The target is a bacterial thiol-disulfide isomerase, or thioredoxin.

Target sequence: MTIRSLAASASTIALCLIGAPGAGIAGETARNLAAPLAVAEAQRTAPNFAGISNWFNSAPLNIANLRGKVVLVDFWTYGCVNCVNTLPHVTQLYAKYRDRGLVVVGIHTPEFPFERSASNVQAALKRHGISYPVAQDNDSQTWNAYRNQYWPAQYIIDQSGKIVFQHDGEGQYEEMDRTIARLLNASS

Starting binder sequence: MEKEVILEVLHKGVLSRLVITKDGKKFLEQRRADKDEPYEFIMEADDEQFEEALEDYKKLKEQ

In silico complex, binder last:
């Protein structure tokens, strides 16, 4: 696959306006034009929750119907200690922001076949005090649509439906908090 | 409570063990291998679930 990044500076369109004096471009440096590929790669439209076997704590959700909300997606499985260690932090973010426009969606994607049981997922939700929506992704269709590779993993989706943050594994909870707060403040 | 470890597997930095207690309860416990911490309870399993978990974890040891 050939990727052609011939995008020289995009801000200079050689439109020759004959007779226009050289209007000085005063140092507008508020934005870093060298802010690179990572931003472009993180800014894709979030996939829907495809192929969900069951929903807990909510009616089925559709990402398109969540426009105007900030959405935190947490991929997890109950047989994973790293995921379990993450759950209190996700629950804390939900509690902090749920009344300000945050929606949390847990995507339970089994790592092993034994994790496919709906009743065991329900028991895990009760054990961990999870009250936000959870989708049971037994066929990994949502996992694959997100191109996810890790348990746990988190995606933050802005009000326009774009993925603006992604993290694999435990940690970065302060960065998640800051990102959510920034998005909610910009839209209030 | 006294328990027998039926299988222990290291996978992706996590130690997982399938355990039967003296009174016949079956469950999965885990700890992170690089931490000095006790095993955490993950789930209790009935006989069928426990056998499924054993099968799944045995495949990891065969790699």
């Amino acid at each position: 696959m050939t990727i052609r990044s011939l995008a020289a500076s995009a801000s200079t369109i050689a439109l020759c306006l004959i007779g226009a004096p050289g209007a000085g471009i005063a140092g507008e440096t508020a934005r870093n034009l060298a802010a690179p590929l990572a931003v472009a790669e993180a800014q894709r439209t979030a996939p829907n929750f495809a192929g969900i076997s069951n929903w807990f704590n909510s009616a089925p959700l559709n990402i398109a119907n969540l426009r105007g909300k900030v959405v935190l997606v947490d991929f997890w499985t109950y047989g994973c200690v790293n995921c379990v260690n993450t759950l209190p932090h996700v629950t804390q973010l939900y509690a902090k922001y749920r009344d300000r426009g945050l929606v949390v969606v847990g995507i339970h994607t089994p790592e092993f076949p034994f994790e496919r049981s709906a009743s065991n997922v329900q028991a895990a939700l009760k054990r961990h005090g999870i009250s936000y929506p959870v989708a049971q992704d037994n066929d990994s269709q949502t996992w694959n649509a997100y191109r996810n590779q890790y348990w746990p993993a988190q995606y933050i989706i802005d009000q326009s439906g774009k993925i603006v943050f992604q993290h694999d594994g435990e940690g970065q909870y302060e960065e998640m908090d800051r990102t959510i707060a920034r998005l909610l403040n910009a839209s209030s | 409570m006294e328990k027998e470890v039926i299988l222990e597997v290291l996978h992706k930095g996590v130690l997982s063990r399938l355990v039967i207690t003296k009174d016949g309860k079956k469950f999965l416990e885990q700890r992170r291998a690089d931490k000095d911490e006790p095993y955490e309870f993950i789930m209790e399993a009935d006989d069928e679930q426990f056998e499924e978990a054993l099968e799944d974890y045995k495949k990891l040891k065969e790699q």

All structures and binding outcomes here are computed predictions, not measurements.

## Round 1: Adjacent helix positions

In terms of predicted binding, E52I/A53K is a large step backward from the parent, the best design so far and here the starting one. In the parent, binder Ala53 rests against target Phe114, which Glu52 only grazes. The variant cannot be placed reliably on the target. A charged lysine may be poorly suited to covering this aromatic ring, although its effect cannot be separated from that of E52I.

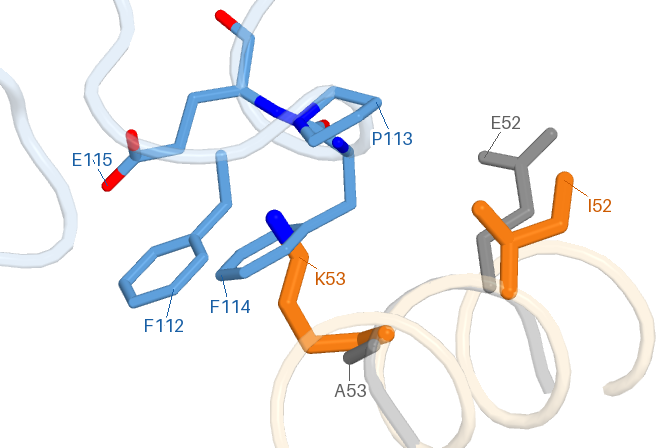
E52I/A53K laid onto the parent's pose near target Phe112, Pro113, Phe114 and Glu115, with old side chains gray, new ones orange and target residues blue. In every panel, a dashed line is a polar contact in that particular model; the text counts only contacts that most of the models share.

## Round 2: A ring at position 42

The complex formed with the binder bearing I42Y is predicted to be far looser than the parent's. Ile42, on the binder's fourth strand, fits against target Gly79 and Val81, while its backbone hydrogen-bonds to target Arg127. With tyrosine, no dependable arrangement emerges, suggesting that the site suits a compact aliphatic group better than a long, rigid phenol.

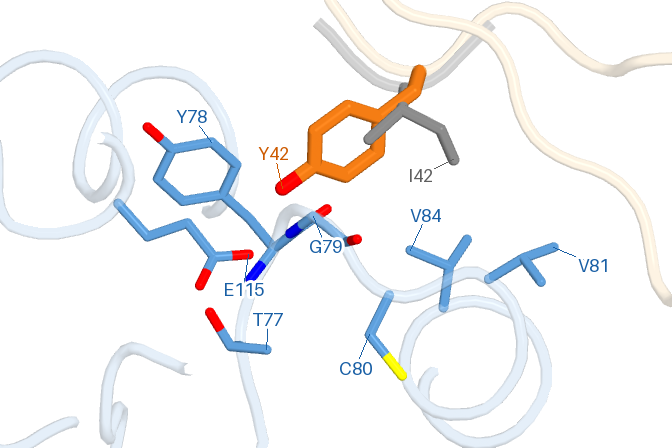
I42Y laid onto the parent's pose, near target Tyr78, Gly79, Cys80 and Val81.

## Round 3: Neighbors on the fourth strand

I42V/M43E registers as a regression in predicted binding. Next to Ile42, the parent's Met43 lies against target Tyr78 and Phe114; the variant's placement is uncertain. Valine shortens one nonpolar side chain and glutamate brings charge beside aromatic rings, so either replacement could be responsible.

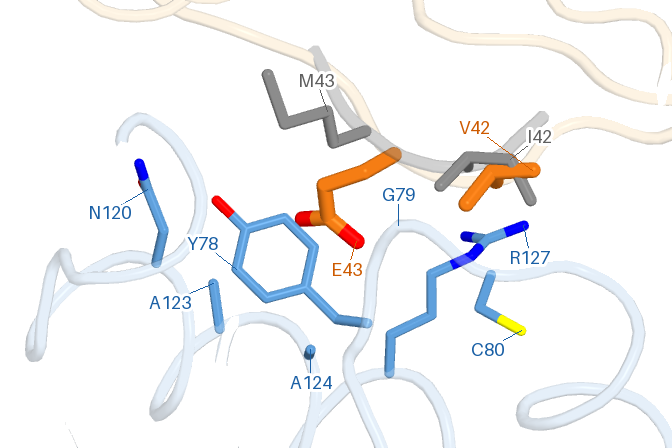
I42V/M43E with target residues including Tyr78, Gly79, Asn120 and Arg127.

## Round 4: Two turns apart

What Q49D/Y57L does to predicted binding is reduce it sharply. On the parent's helix, Gln49 hydrogen-bonds to target Asn120, and Tyr57 meets target Phe112 and Phe114. The variant has no trustworthy binding geometry. Aspartate has less reach than glutamine and leucine lacks tyrosine's broad face, so both contacts may suffer.

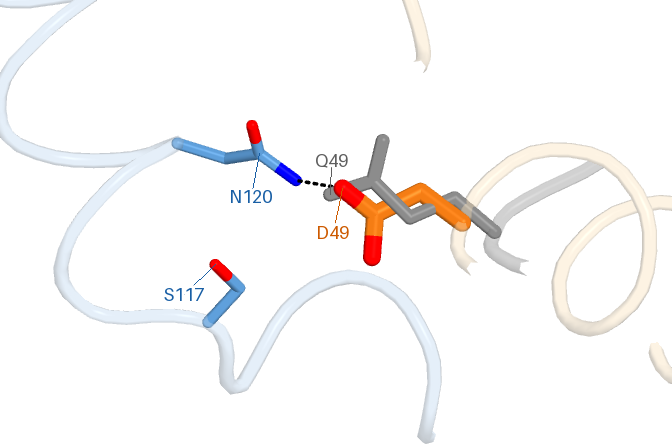
Q49D with target Ser117 and Asn120.

## Round 5: Charges on the sheet

The computed effect of L28D/I42R on binding is strongly detrimental. In the parent, Leu28 on the third strand touches target Phe114, and Ile42 covers target Gly79 and Val81. No convincing complex is modelled for the variant. Both replacements put charge where nonpolar surfaces meet, and the likely cost is stripping water from those charges without adequate compensation.

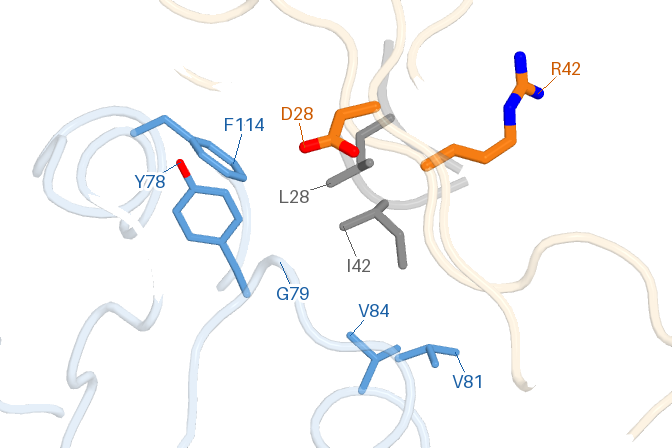
L28D/I42R laid onto the parent's pose, near target Gly79, Val81 and Phe114.

## Round 6: Methionine at position 32

For predicted binding, R32M is a step backward from the parent. Arg32, on the binder's third strand, forms a salt bridge with target Glu170. Methionine merely brushes target Asn82, and the binder shifts position. Since methionine is also long and flexible but carries no charge, the ion pair probably helps hold the binder in place.

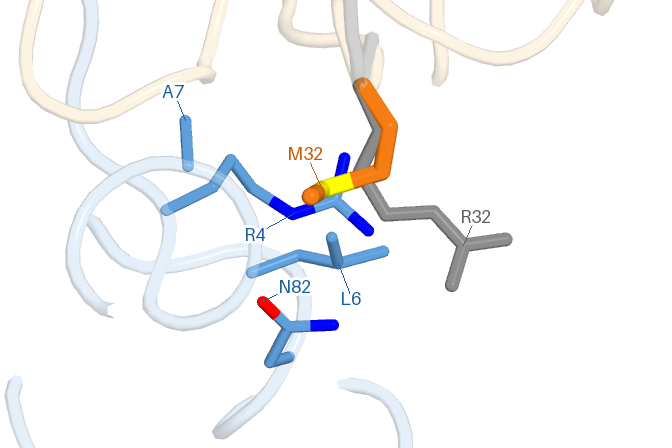
R32M with the parent laid onto the new pose, showing target Arg4, Leu6, Ala7 and Asn82.

## Round 7: Isoleucine at position 53

The complex with the binder bearing A53I is predicted to be tighter than the parent's. Isoleucine contacts target Phe114 just as alanine does, and binder His11 gains a contact with target Phe112. The larger hydrocarbon plausibly covers the ring more fully. In this light, round 1 is unlikely to reflect a simple lack of room beyond alanine. A53I is carried forward.

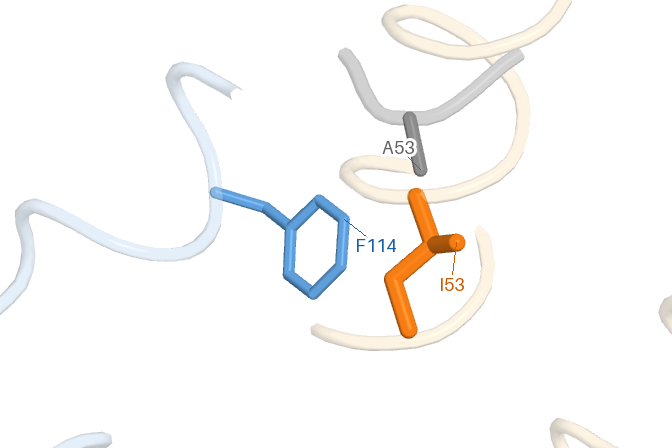
A53I with target Phe114.

## Round 8: Aliphatic groups on strand and helix

E40I/Y57L marks a large regression from the new parent in predicted binding. Binder Ile40 keeps glutamate's contact with target Val81 and adds Val84. Binder Leu57, however, retains only target Phe112, giving up Phe114, and the salt bridge from binder Lys12 to target Glu111 disappears. Y57L is shared with round 4 and is the likelier cause, though it is never tested alone.

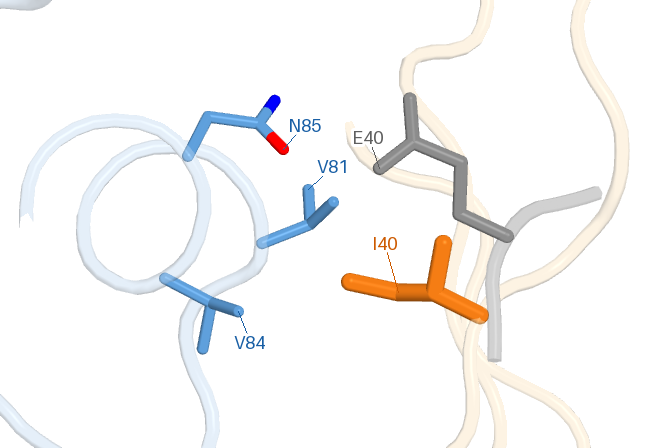
E40I with target Val81, Val84 and Asn85.

## Round 9: Positions 14 and 41

What V14I/F41V does to predicted binding is improve it. On the binder's second strand, valine and isoleucine at position 14 both lean on target Val81. Binder Phe41, which touches target Arg127 in the starting design, has no consistent contact in this parent, and neither does Val41. Isoleucine's extra carbon may give a closer fit, but the contacts do not explain the gain. Both replacements join A53I in the parent.

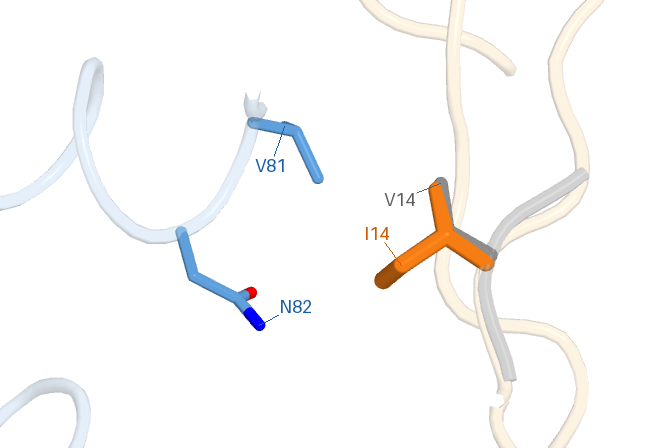
V14I with target Val81 and Asn82.

## Round 10: Near the binder's C-terminus

The predicted effect of K59E/L60V on binding is essentially neutral. Binder position 59 makes no lasting target contact with either charge, and valine at position 60 meets target Phe112 as leucine does. This edge of the interface seems to tolerate a smaller nonpolar group. The parent is retained.

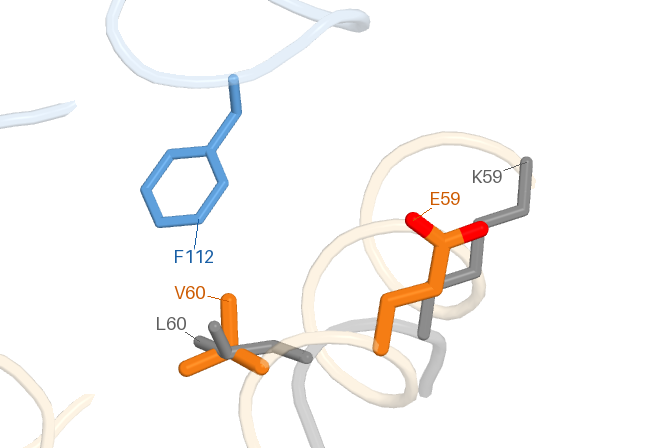
K59E/L60V with target Phe112.

## Round 11: Long, flexible side chains

In terms of predicted binding, E40R/Q49M is neither a gain nor a loss. Binder position 40 trades its contact with target Val81 for a hydrogen bond to Asn85. Binder position 49 gives up its hydrogen bond to target Asn120, and the methionine only skims that residue and Tyr78. The changes may cancel, or both positions may matter little. Neither replacement is kept.

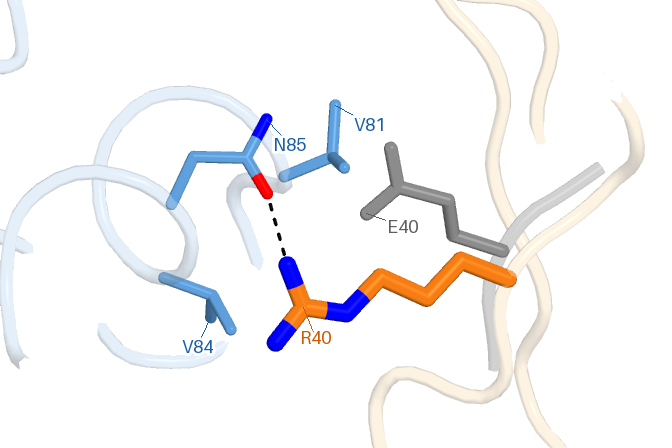
E40R with target Val81, Val84 and Asn85.

## Round 12: Polar positions on the helix

The complex formed with Q49H/D56L is expected to be much looser than the parent's. Binder Asp56 nestles against target Pro113 and Phe114 and hydrogen-bonds to the Phe114 backbone, which a leucine side chain cannot do. The variant finds no reliable position. Because round 11 tolerates losing the bond from binder Gln49 to target Asn120, suspicion falls mainly on D56L, although histidine may contribute.

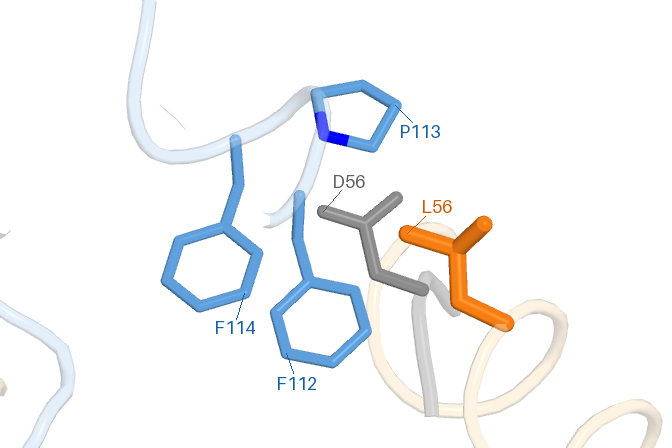
D56L with target Phe112, Pro113 and Phe114.

## Round 13: Two aromatic replacements

R32Y/Y57W counts as a severe regression in predicted binding. Binder Tyr32 touches target Val81 and Asn82 and hydrogen-bonds to Asn85 and Glu170, but the salt bridge is gone. Binder Trp57 still meets target Phe112 and Phe114. The binder shifts, its Gln49 settling against target Asn120 as its Glu40 leaves target Val81. The new contacts may not make up for the ion pair, or the bulkier indole may disturb the fit.

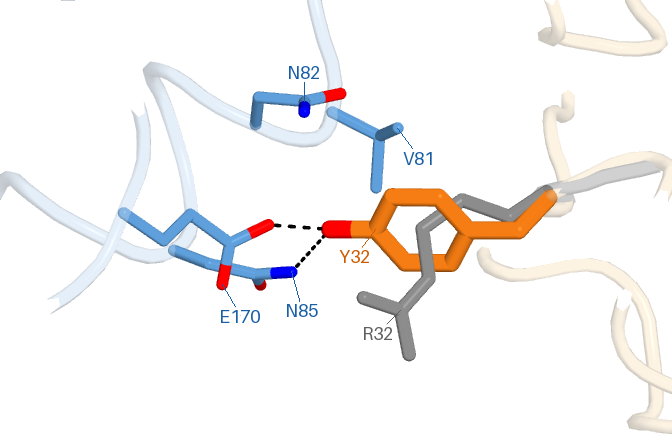
R32Y with the parent laid onto the new pose, showing target Val81, Asn82, Asn85 and Glu170.

## Round 14: Two glutamines

What Q30M/Q49S does to modelled binding is reduce it greatly. Gln30, on the parent's third strand, hydrogen-bonds to the backbone of target Gly79 and Val81 and also rests on Val81. The variant cannot be positioned with confidence. Methionine is similar in size but has no amide, so those backbone bonds are the probable loss; serine at position 49 may also fall short of target Asn120.

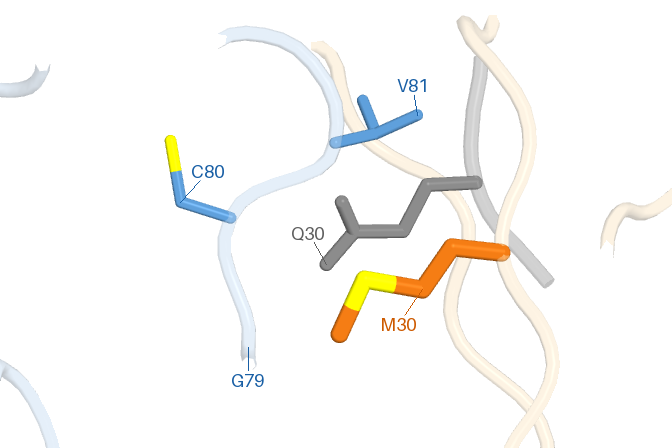
Q30M with target Gly79, Cys80 and Val81.

## Round 15: An amide at position 43

The effect of M43Q on predicted binding is about neutral. Glutamine preserves methionine's contact with target Tyr78, while binder Glu40 loses touch with target Val81. An uncharged polar side chain of similar length appears acceptable here without offering an advantage. The parent keeps Met43.

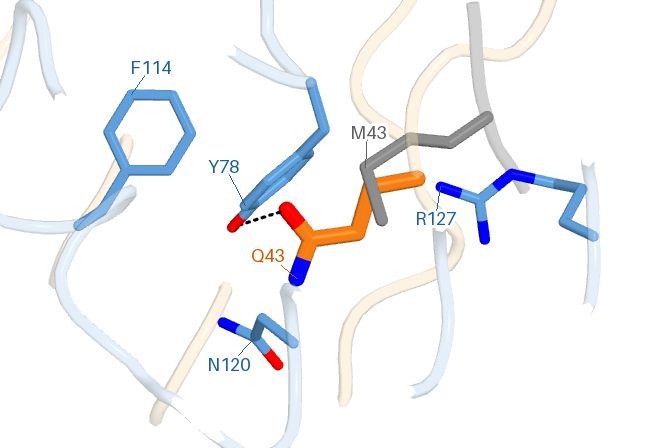
M43Q with target Tyr78, Phe114, Asn120 and Arg127.

## Round 16: Positions 40 and 43

In predicted binding, E40V/M43W is an improvement over the parent. Where binder Met43 meets only target Tyr78, Trp43 also reaches Asn120, Ala123 and Ala124 on a target helix. Binder Val40 has only a glancing contact with target Val81, less than glutamate makes. The broad indole spanning loop and helix is the likelier source of the gain, though no variant isolates it. Both replacements are kept.

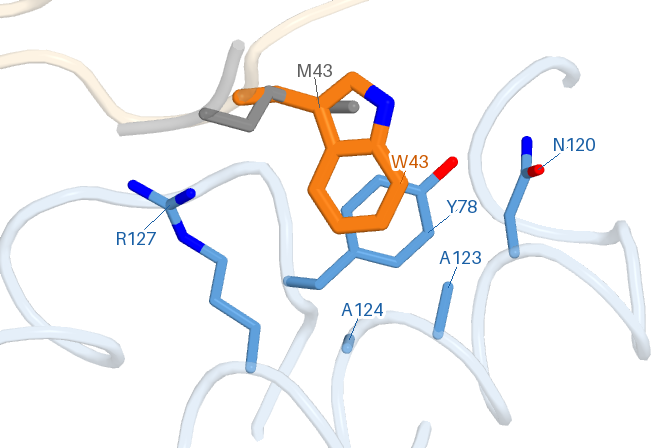
M43W with target Tyr78, Asn120, Ala123, Ala124 and Arg127.

## The resulting design

The highest-ranked variant carries V14I/E40V/F41V/M43W/A53I. It is predicted to bind far better than the starting design, and its interface is modelled with confidence.

Final binder sequence: MEKEVILEVLHKGILSRLVITKDGKKFLEQRRADKDEPYVVIWEADDEQFEEILEDYKKLKEQ

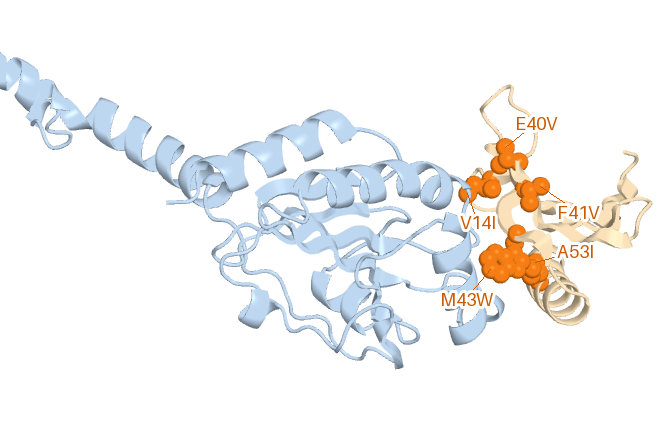
The whole final complex, with the target pale blue, the binder pale orange and side chains that differ from the start as orange spheres.

## What the target asks of a binder

The predictions favor nonpolar cover for target Phe112 and Phe114. In the final binder, Leu28 and Ile53 lie against Phe114, while Tyr57 and Leu60 lie against Phe112. Isoleucine at position 53 is the only gain shown by a single replacement. Around target Val81, branched aliphatic groups are favored, as in binder Ile14 and Ile42, and binder position 43 appears to reward a large aromatic ring between target Tyr78 and the nearby helix.

The favored designs also keep specific polar partners. Binder Gln30 bonds to the backbone of target Gly79 and Val81, and binder Asp56 to that of target Phe114. Binder Arg32 pairs with target Glu170, and binder His11 and Lys12 engage target Glu111. Binder positions 40 and 59 seem more permissive, and position 60 tolerates valine.

The predictions argue most directly against tyrosine at binder position 42 and against losing the charge of Arg32. With less certainty, because the evidence comes from paired replacements, they disfavor charge at binder positions 28, 42, 43 and 53, nonpolar substitutes for Gln30 or Asp56, and leucine or tryptophan in place of Tyr57.